Interviewer: How does a small helical binder grip a surface where exposed hydrophobic side chains lie among charged and polar ones? The target is the ricin B-type lectin domain of the ribosome-inactivating protein SNAI' from Sambucus nigra.

Its sequence is: VEPLVTFIVGYEQMCLETNPGNNDVSLGDCSVKSASKVDQKWALYGDGTIRVNNDRSLCVTSEGKSSNEPIIILKCLGWANQRWVFNTDGTISNPDSKLVMHVDQNDVPLRKIILSHPSGTSNQQWIAS

The starting minibinder, of 63 residues, is: MRHSRAERRRMARRMAERSIARIKRGEPPDSGSGALEGYTPEERREVWAQFWVLFAERYRALQ

Designer: It has to cover the greasy patches while giving nearby polar groups suitable partners, here using two helices and a loop. Every structure and binding effect we discuss is a computer prediction, not a measurement. Each round makes replacements in the best design so far, the reference, and is compared with it.

Interviewer: Take Y59I, in helix 2. The tyrosine lies against target Asn23 and Leu74 and hydrogen-bonds to the Lys75 backbone.

Designer: The modelled interface deteriorates, so Tyr59 stays. No reliable pose emerges, but isoleucine probably lacks the reach, and it has no hydroxyl for that bond.

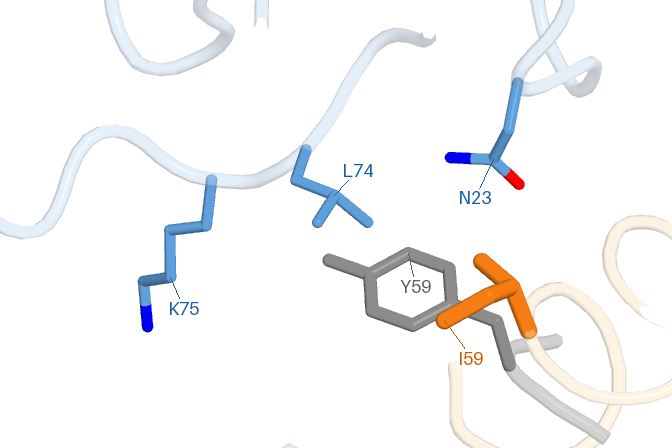
Y59I beside Asn23, Leu74 and Lys75, with the old side chain gray, the new one orange and these target residues blue. In every panel, a dashed line is a polar contact in that particular model; the text goes by what most predictions agree on, which may be fewer bonds.

Interviewer: What about P28Q, where the loop proline rests on target Trp79?

Designer: The score is essentially level, and the reference stands. Glutamine's placement is uncertain, so contacts offer no explanation.

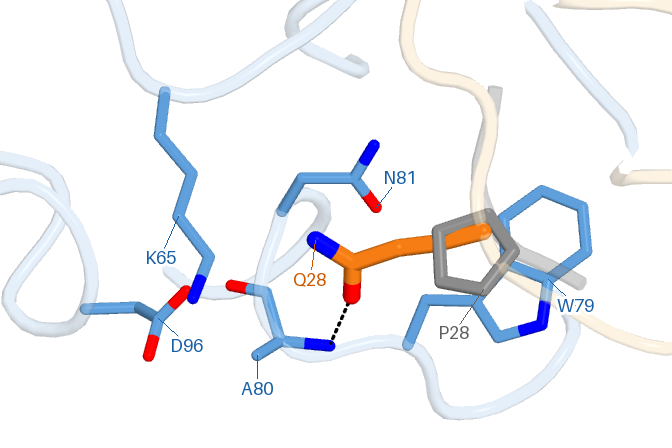
P28Q with target Trp79, Ala80 and Asn81.

Interviewer: Binder Ala56, in helix 2, only grazes target Asn23. How does A56K fare?

Designer: It is probably disfavored by the calculation and is not adopted. Without a dependable pose, the cause in this background is unclear.

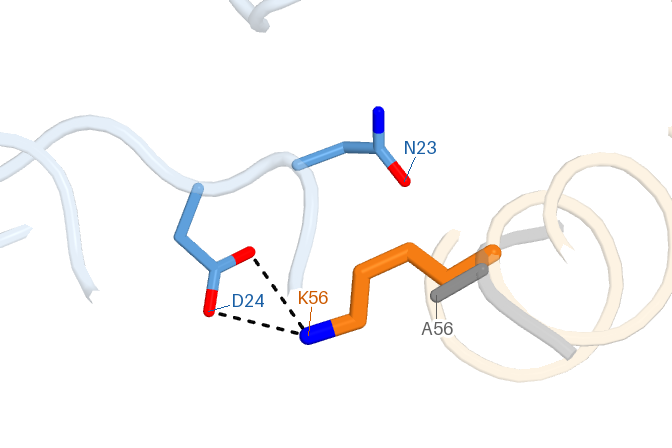
A56K near target Asn23 and Asp24.

Interviewer: In helix 1, S19E replaces a serine that hydrogen-bonds to target Glu63.

Designer: That is inferior by the score, and serine stays. The geometry is unresolved, though swapping a small hydrogen-bond donor for a longer acid may bring crowding or repulsion.

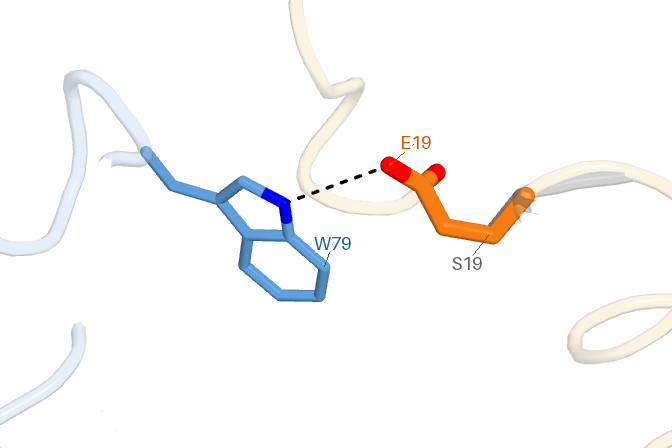
S19E and target Trp79, with the old binder laid onto the new pose.

Interviewer: And W52T? This helix 2 tryptophan sits against target Asp24 and Ile72.

Designer: The calculation has no real preference, so the reference holds. Threonine still touches Asp24 and hydrogen-bonds to target Lys112. Elsewhere, binder Ser31 gains a backbone bond with target Glu63, while binder Tyr59 loses its bond to target Lys75. Such gains and losses may cancel, and the large ring seems dispensable.

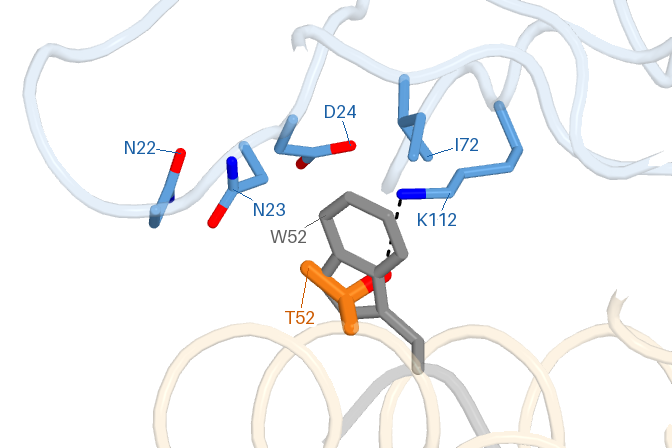
W52T among target Asp24, Ile72 and Lys112.

Interviewer: W48Y and Y59S come together in helix 2. Trp48 covers target Glu69 and Pro70, while Tyr59 meets target Asn23, Leu74 and Lys75.

Designer: The pair is disfavored by the calculation and dropped, with no trustworthy pose. Losing Tyr59 is a plausible cause given Y59I, but this round cannot separate the replacements.

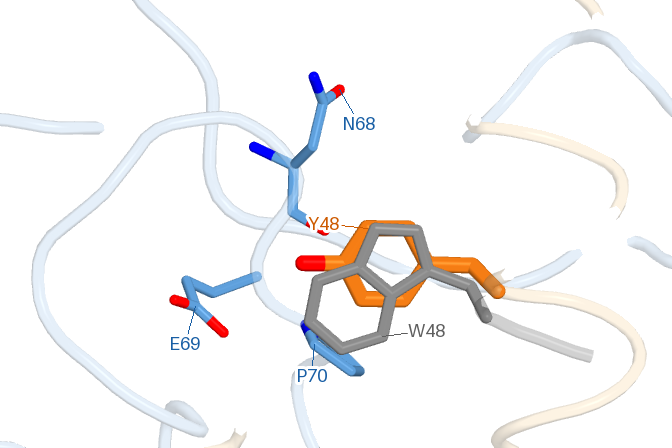
W48Y beside target Asn68, Glu69 and Pro70.

Interviewer: What does S31N do, at a loop serine that brushes target Glu63 and Glu69?

Designer: It makes the modelled interface deteriorate, so Ser31 remains. Asparagine cannot be placed with confidence; perhaps its larger amide fits poorly between those acids.

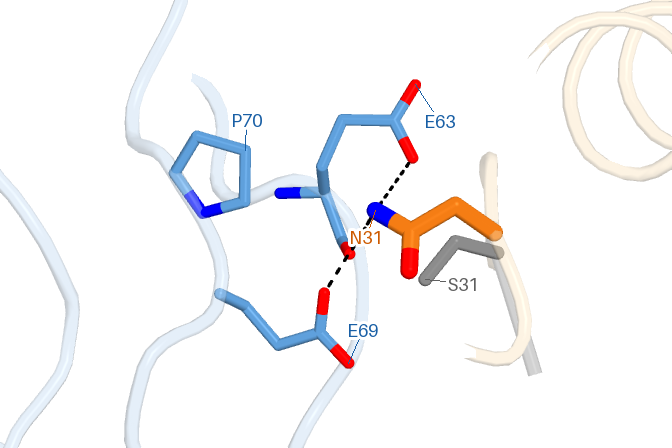
S31N with target Glu63, Glu69 and Pro70.

Interviewer: A56T returns to the helix 2 alanine at the edge of target Asn23.

Designer: It is neither superior nor inferior by the score, and is not kept. Its contacts are undetermined, but a little more bulk appears tolerable.

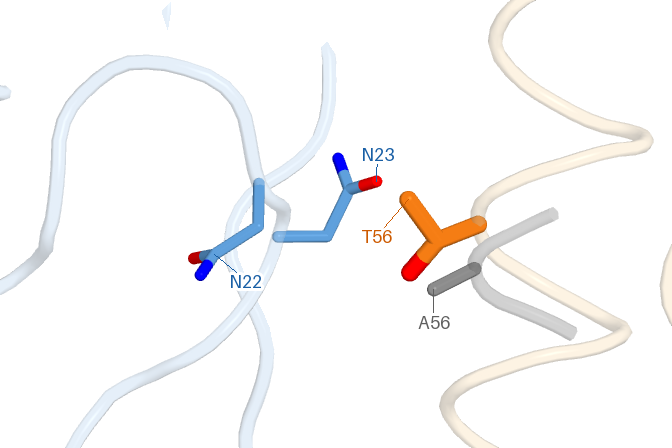
A56T near target Asn22 and Asn23.

Interviewer: Further along that helix, Arg60 has only glancing contact with target Gly21. What happens with R60Q?

Designer: The calculation disfavors it, and arginine stays. So faint a contact hardly explains this, and the new pose is unreliable. Losing positive charge near an acidic surface may matter.

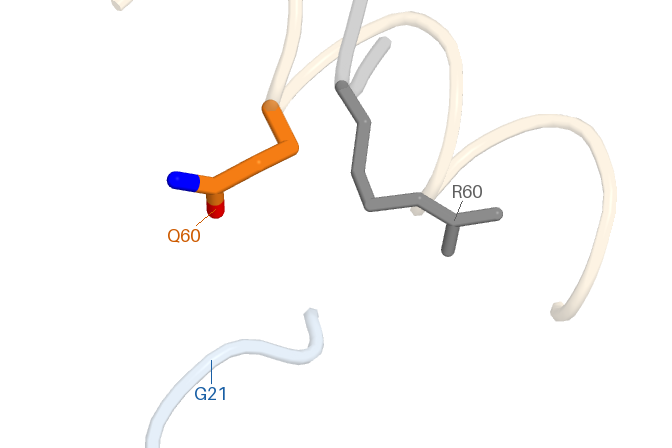
R60Q and target Gly21.

Interviewer: Consider W52R, again replacing the tryptophan against target Asp24 and Ile72.

Designer: The modelled interface improves greatly, and this becomes the reference. Arg52 forms a salt bridge with target Asp24, lies along Pro70 and Lys112, and hydrogen-bonds to the Ile113 backbone. Since threonine made no difference, the gain likely comes from arginine's reach and charged tip. These apparently outweigh the like charge of Lys112 and a lost backbone bond between binder Pro29 and target Gly64.

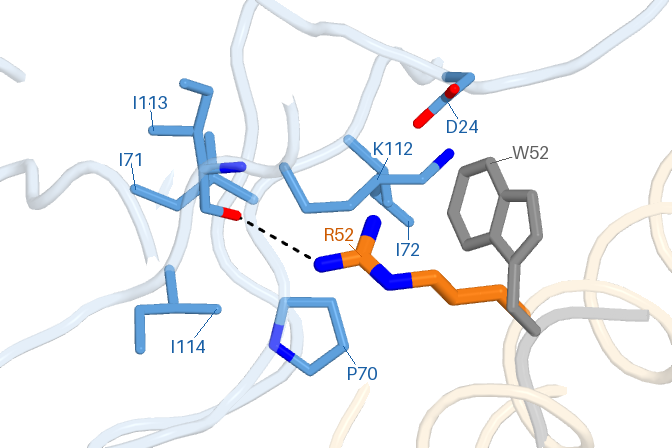
W52R among target Asp24, Pro70, Lys112 and Ile113.

Interviewer: Now D30G with V47I. Loop residue Asp30 shares a backbone bond with target Glu63 and sits near the like-charged Glu69. Val47, in helix 2, has no lasting target contact.

Designer: The modelled interface holds steady, and neither is carried forward. Gly30 still bonds to Glu63 through its backbone, and Ile47 finds no steady partner. Binder Ser31 gains contact with Glu63 as binder Phe55 loses it, and Arg52 adds a bond to the target's Ile71 backbone. Glycine's flexibility might offset any relief from repulsion.

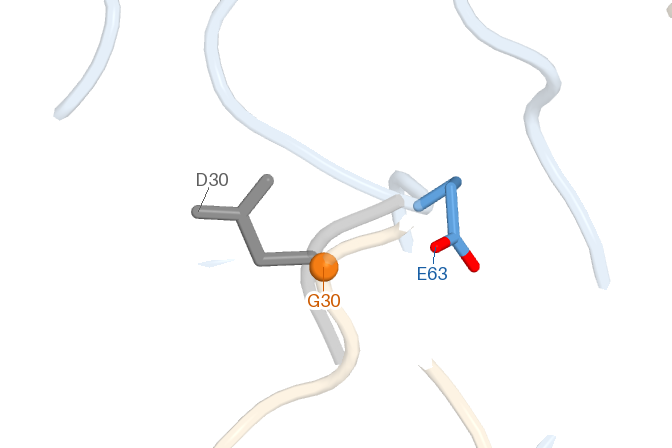
D30G beside target Glu63.

Interviewer: How about G26W, at a loop glycine that just reaches target Trp79?

Designer: It is far inferior by the score and is discarded. No credible pose results. The loop may need glycine's backbone freedom, or lack room for an indole ring.

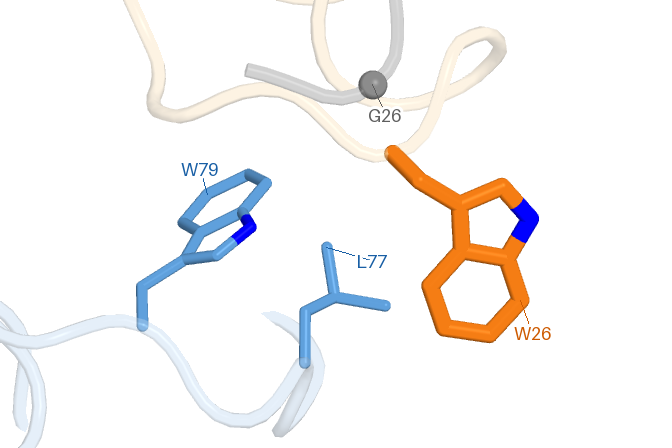
G26W with target Leu77 and Trp79.

Interviewer: S19E now comes with K24L in helix 1. Ser19 bonds to target Glu63, while Lys24 has no regular partner on the target.

Designer: The calculation strongly disfavors them, leaving the reference unchanged and their contacts uncertain. This agrees with S19E alone, though K24L may contribute.

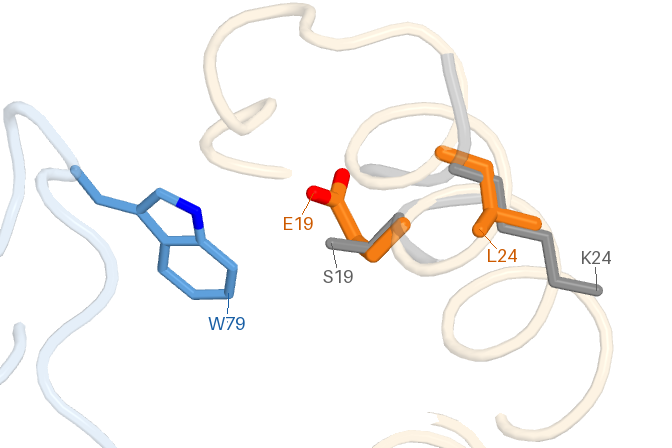
S19E and K24L with target Trp79, the old binder overlaid on the new pose.

Interviewer: What of S19R with R52I? The serine bonds to target Glu63, and the arginine engages target Asp24, Pro70, Lys112 and Ile113.

Designer: The modelled interface deteriorates sharply, and both are rejected. There is no firm pose, but isoleucine cannot reproduce arginine's polar contacts, and position 19 may dislike long side chains of either charge. Their shares of the loss are unknown.

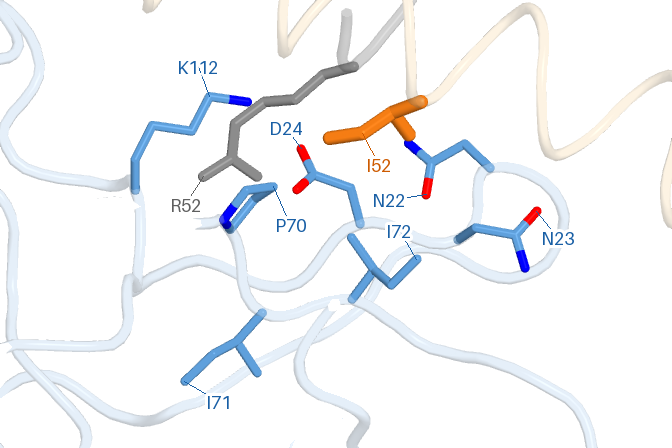
R52I among target Asp24, Pro70, Ile72 and Lys112.

Interviewer: A56K comes up again, on the reference carrying Arg52. The alanine still only skims target Asn23.

Designer: This time it is favored by the calculation and joins the reference. Lys56 merely brushes target Asn22 and Asn23, so contacts do not explain the gain. Arg52 may settle the binder where extra positive charge near target Asp24 is useful.

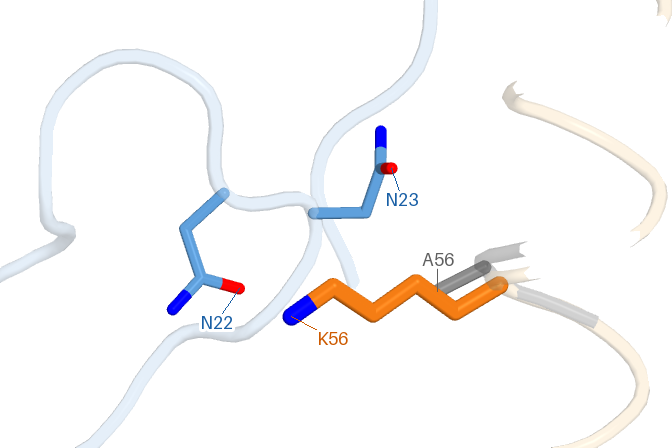
A56K beside target Asn22 and Asn23.

Interviewer: And P28Q with W48M? The loop proline rests on target Trp79, and the helix 2 tryptophan on target Asn68, Glu69 and Pro70.

Designer: Together they are superior by the score, and both are kept. Gln28 retains Trp79, touches target Asn81 and hydrogen-bonds to the backbone of Ala80 and Asn81. Met48 touches only Pro70. Binder Lys56 settles against target Asn23, while binder Ser19 and Arg52 lose their bonds to target Glu63 and Ile113, respectively. Glutamine's new bonds may help, but P28Q alone was neutral on the starting design, so neither replacement can take the credit.

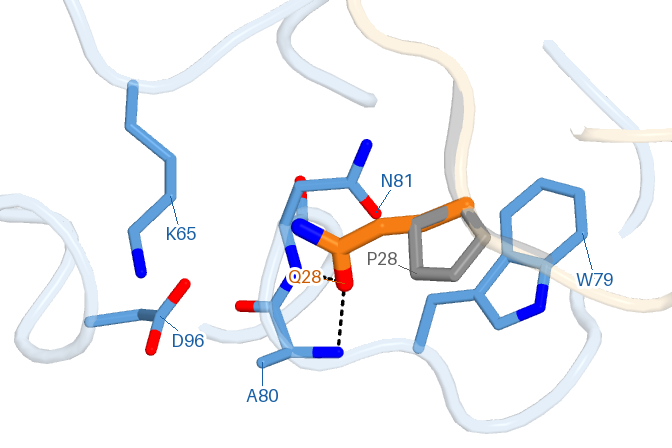
P28Q among target Lys65, Trp79, Ala80 and Asn81.

Interviewer: Which design is best overall?

Designer: The one carrying P28Q, W48M, W52R and A56K, which is far superior to the start by the score and has a confidently predicted interface.

Its sequence is: MRHSRAERRRMARRMAERSIARIKRGEQPDSGSGALEGYTPEERREVMAQFRVLFKERYRALQ

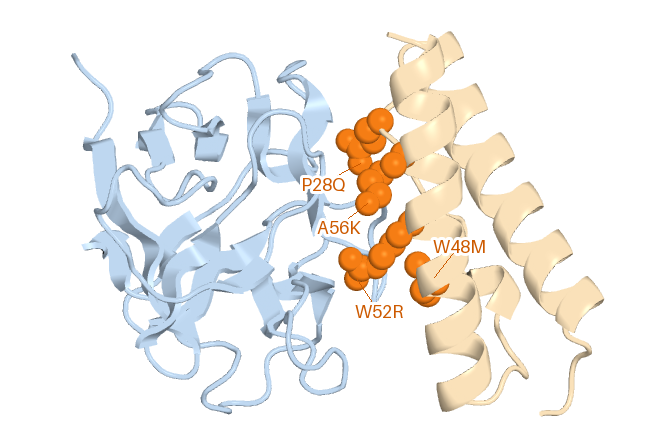
The whole final complex, with the target pale blue, the binder pale orange and side chains that differ from the start as orange spheres.

Interviewer: What does this target want from a binder?

Designer: The predictions favor long, positive side chains on helix 2, facing the target's Asp24 region. Arginine at 52 has the clearest support, and lysine at 56 helped only once it was present. In the final model Lys56 holds the salt bridge to Asp24, Arg52 lies against target Pro70 and Lys112, and Arg60 hydrogen-bonds to target Gly21 and Asn23.

They also favor hydrophobic cover alongside: binder Met48 and Phe51 on target Pro70, Phe55 on target Ile72 and Leu74, and Tyr59 on Leu74 with its bond to the target's Lys75 backbone. Binder Ile23, Gln28 and Pro29 gather around target Trp79, with the glutamine's amide reaching nearby backbone. Of these, positions 23, 29, 51 and 55 were never varied, so their roles rest on modelled contacts alone.

Finally, the predictions favor keeping binder Ser19, Gly26 and Ser31 small. They argue against enlarging those residues, removing the aromatic ring and hydroxyl at 59, or neutralizing the charge at 60.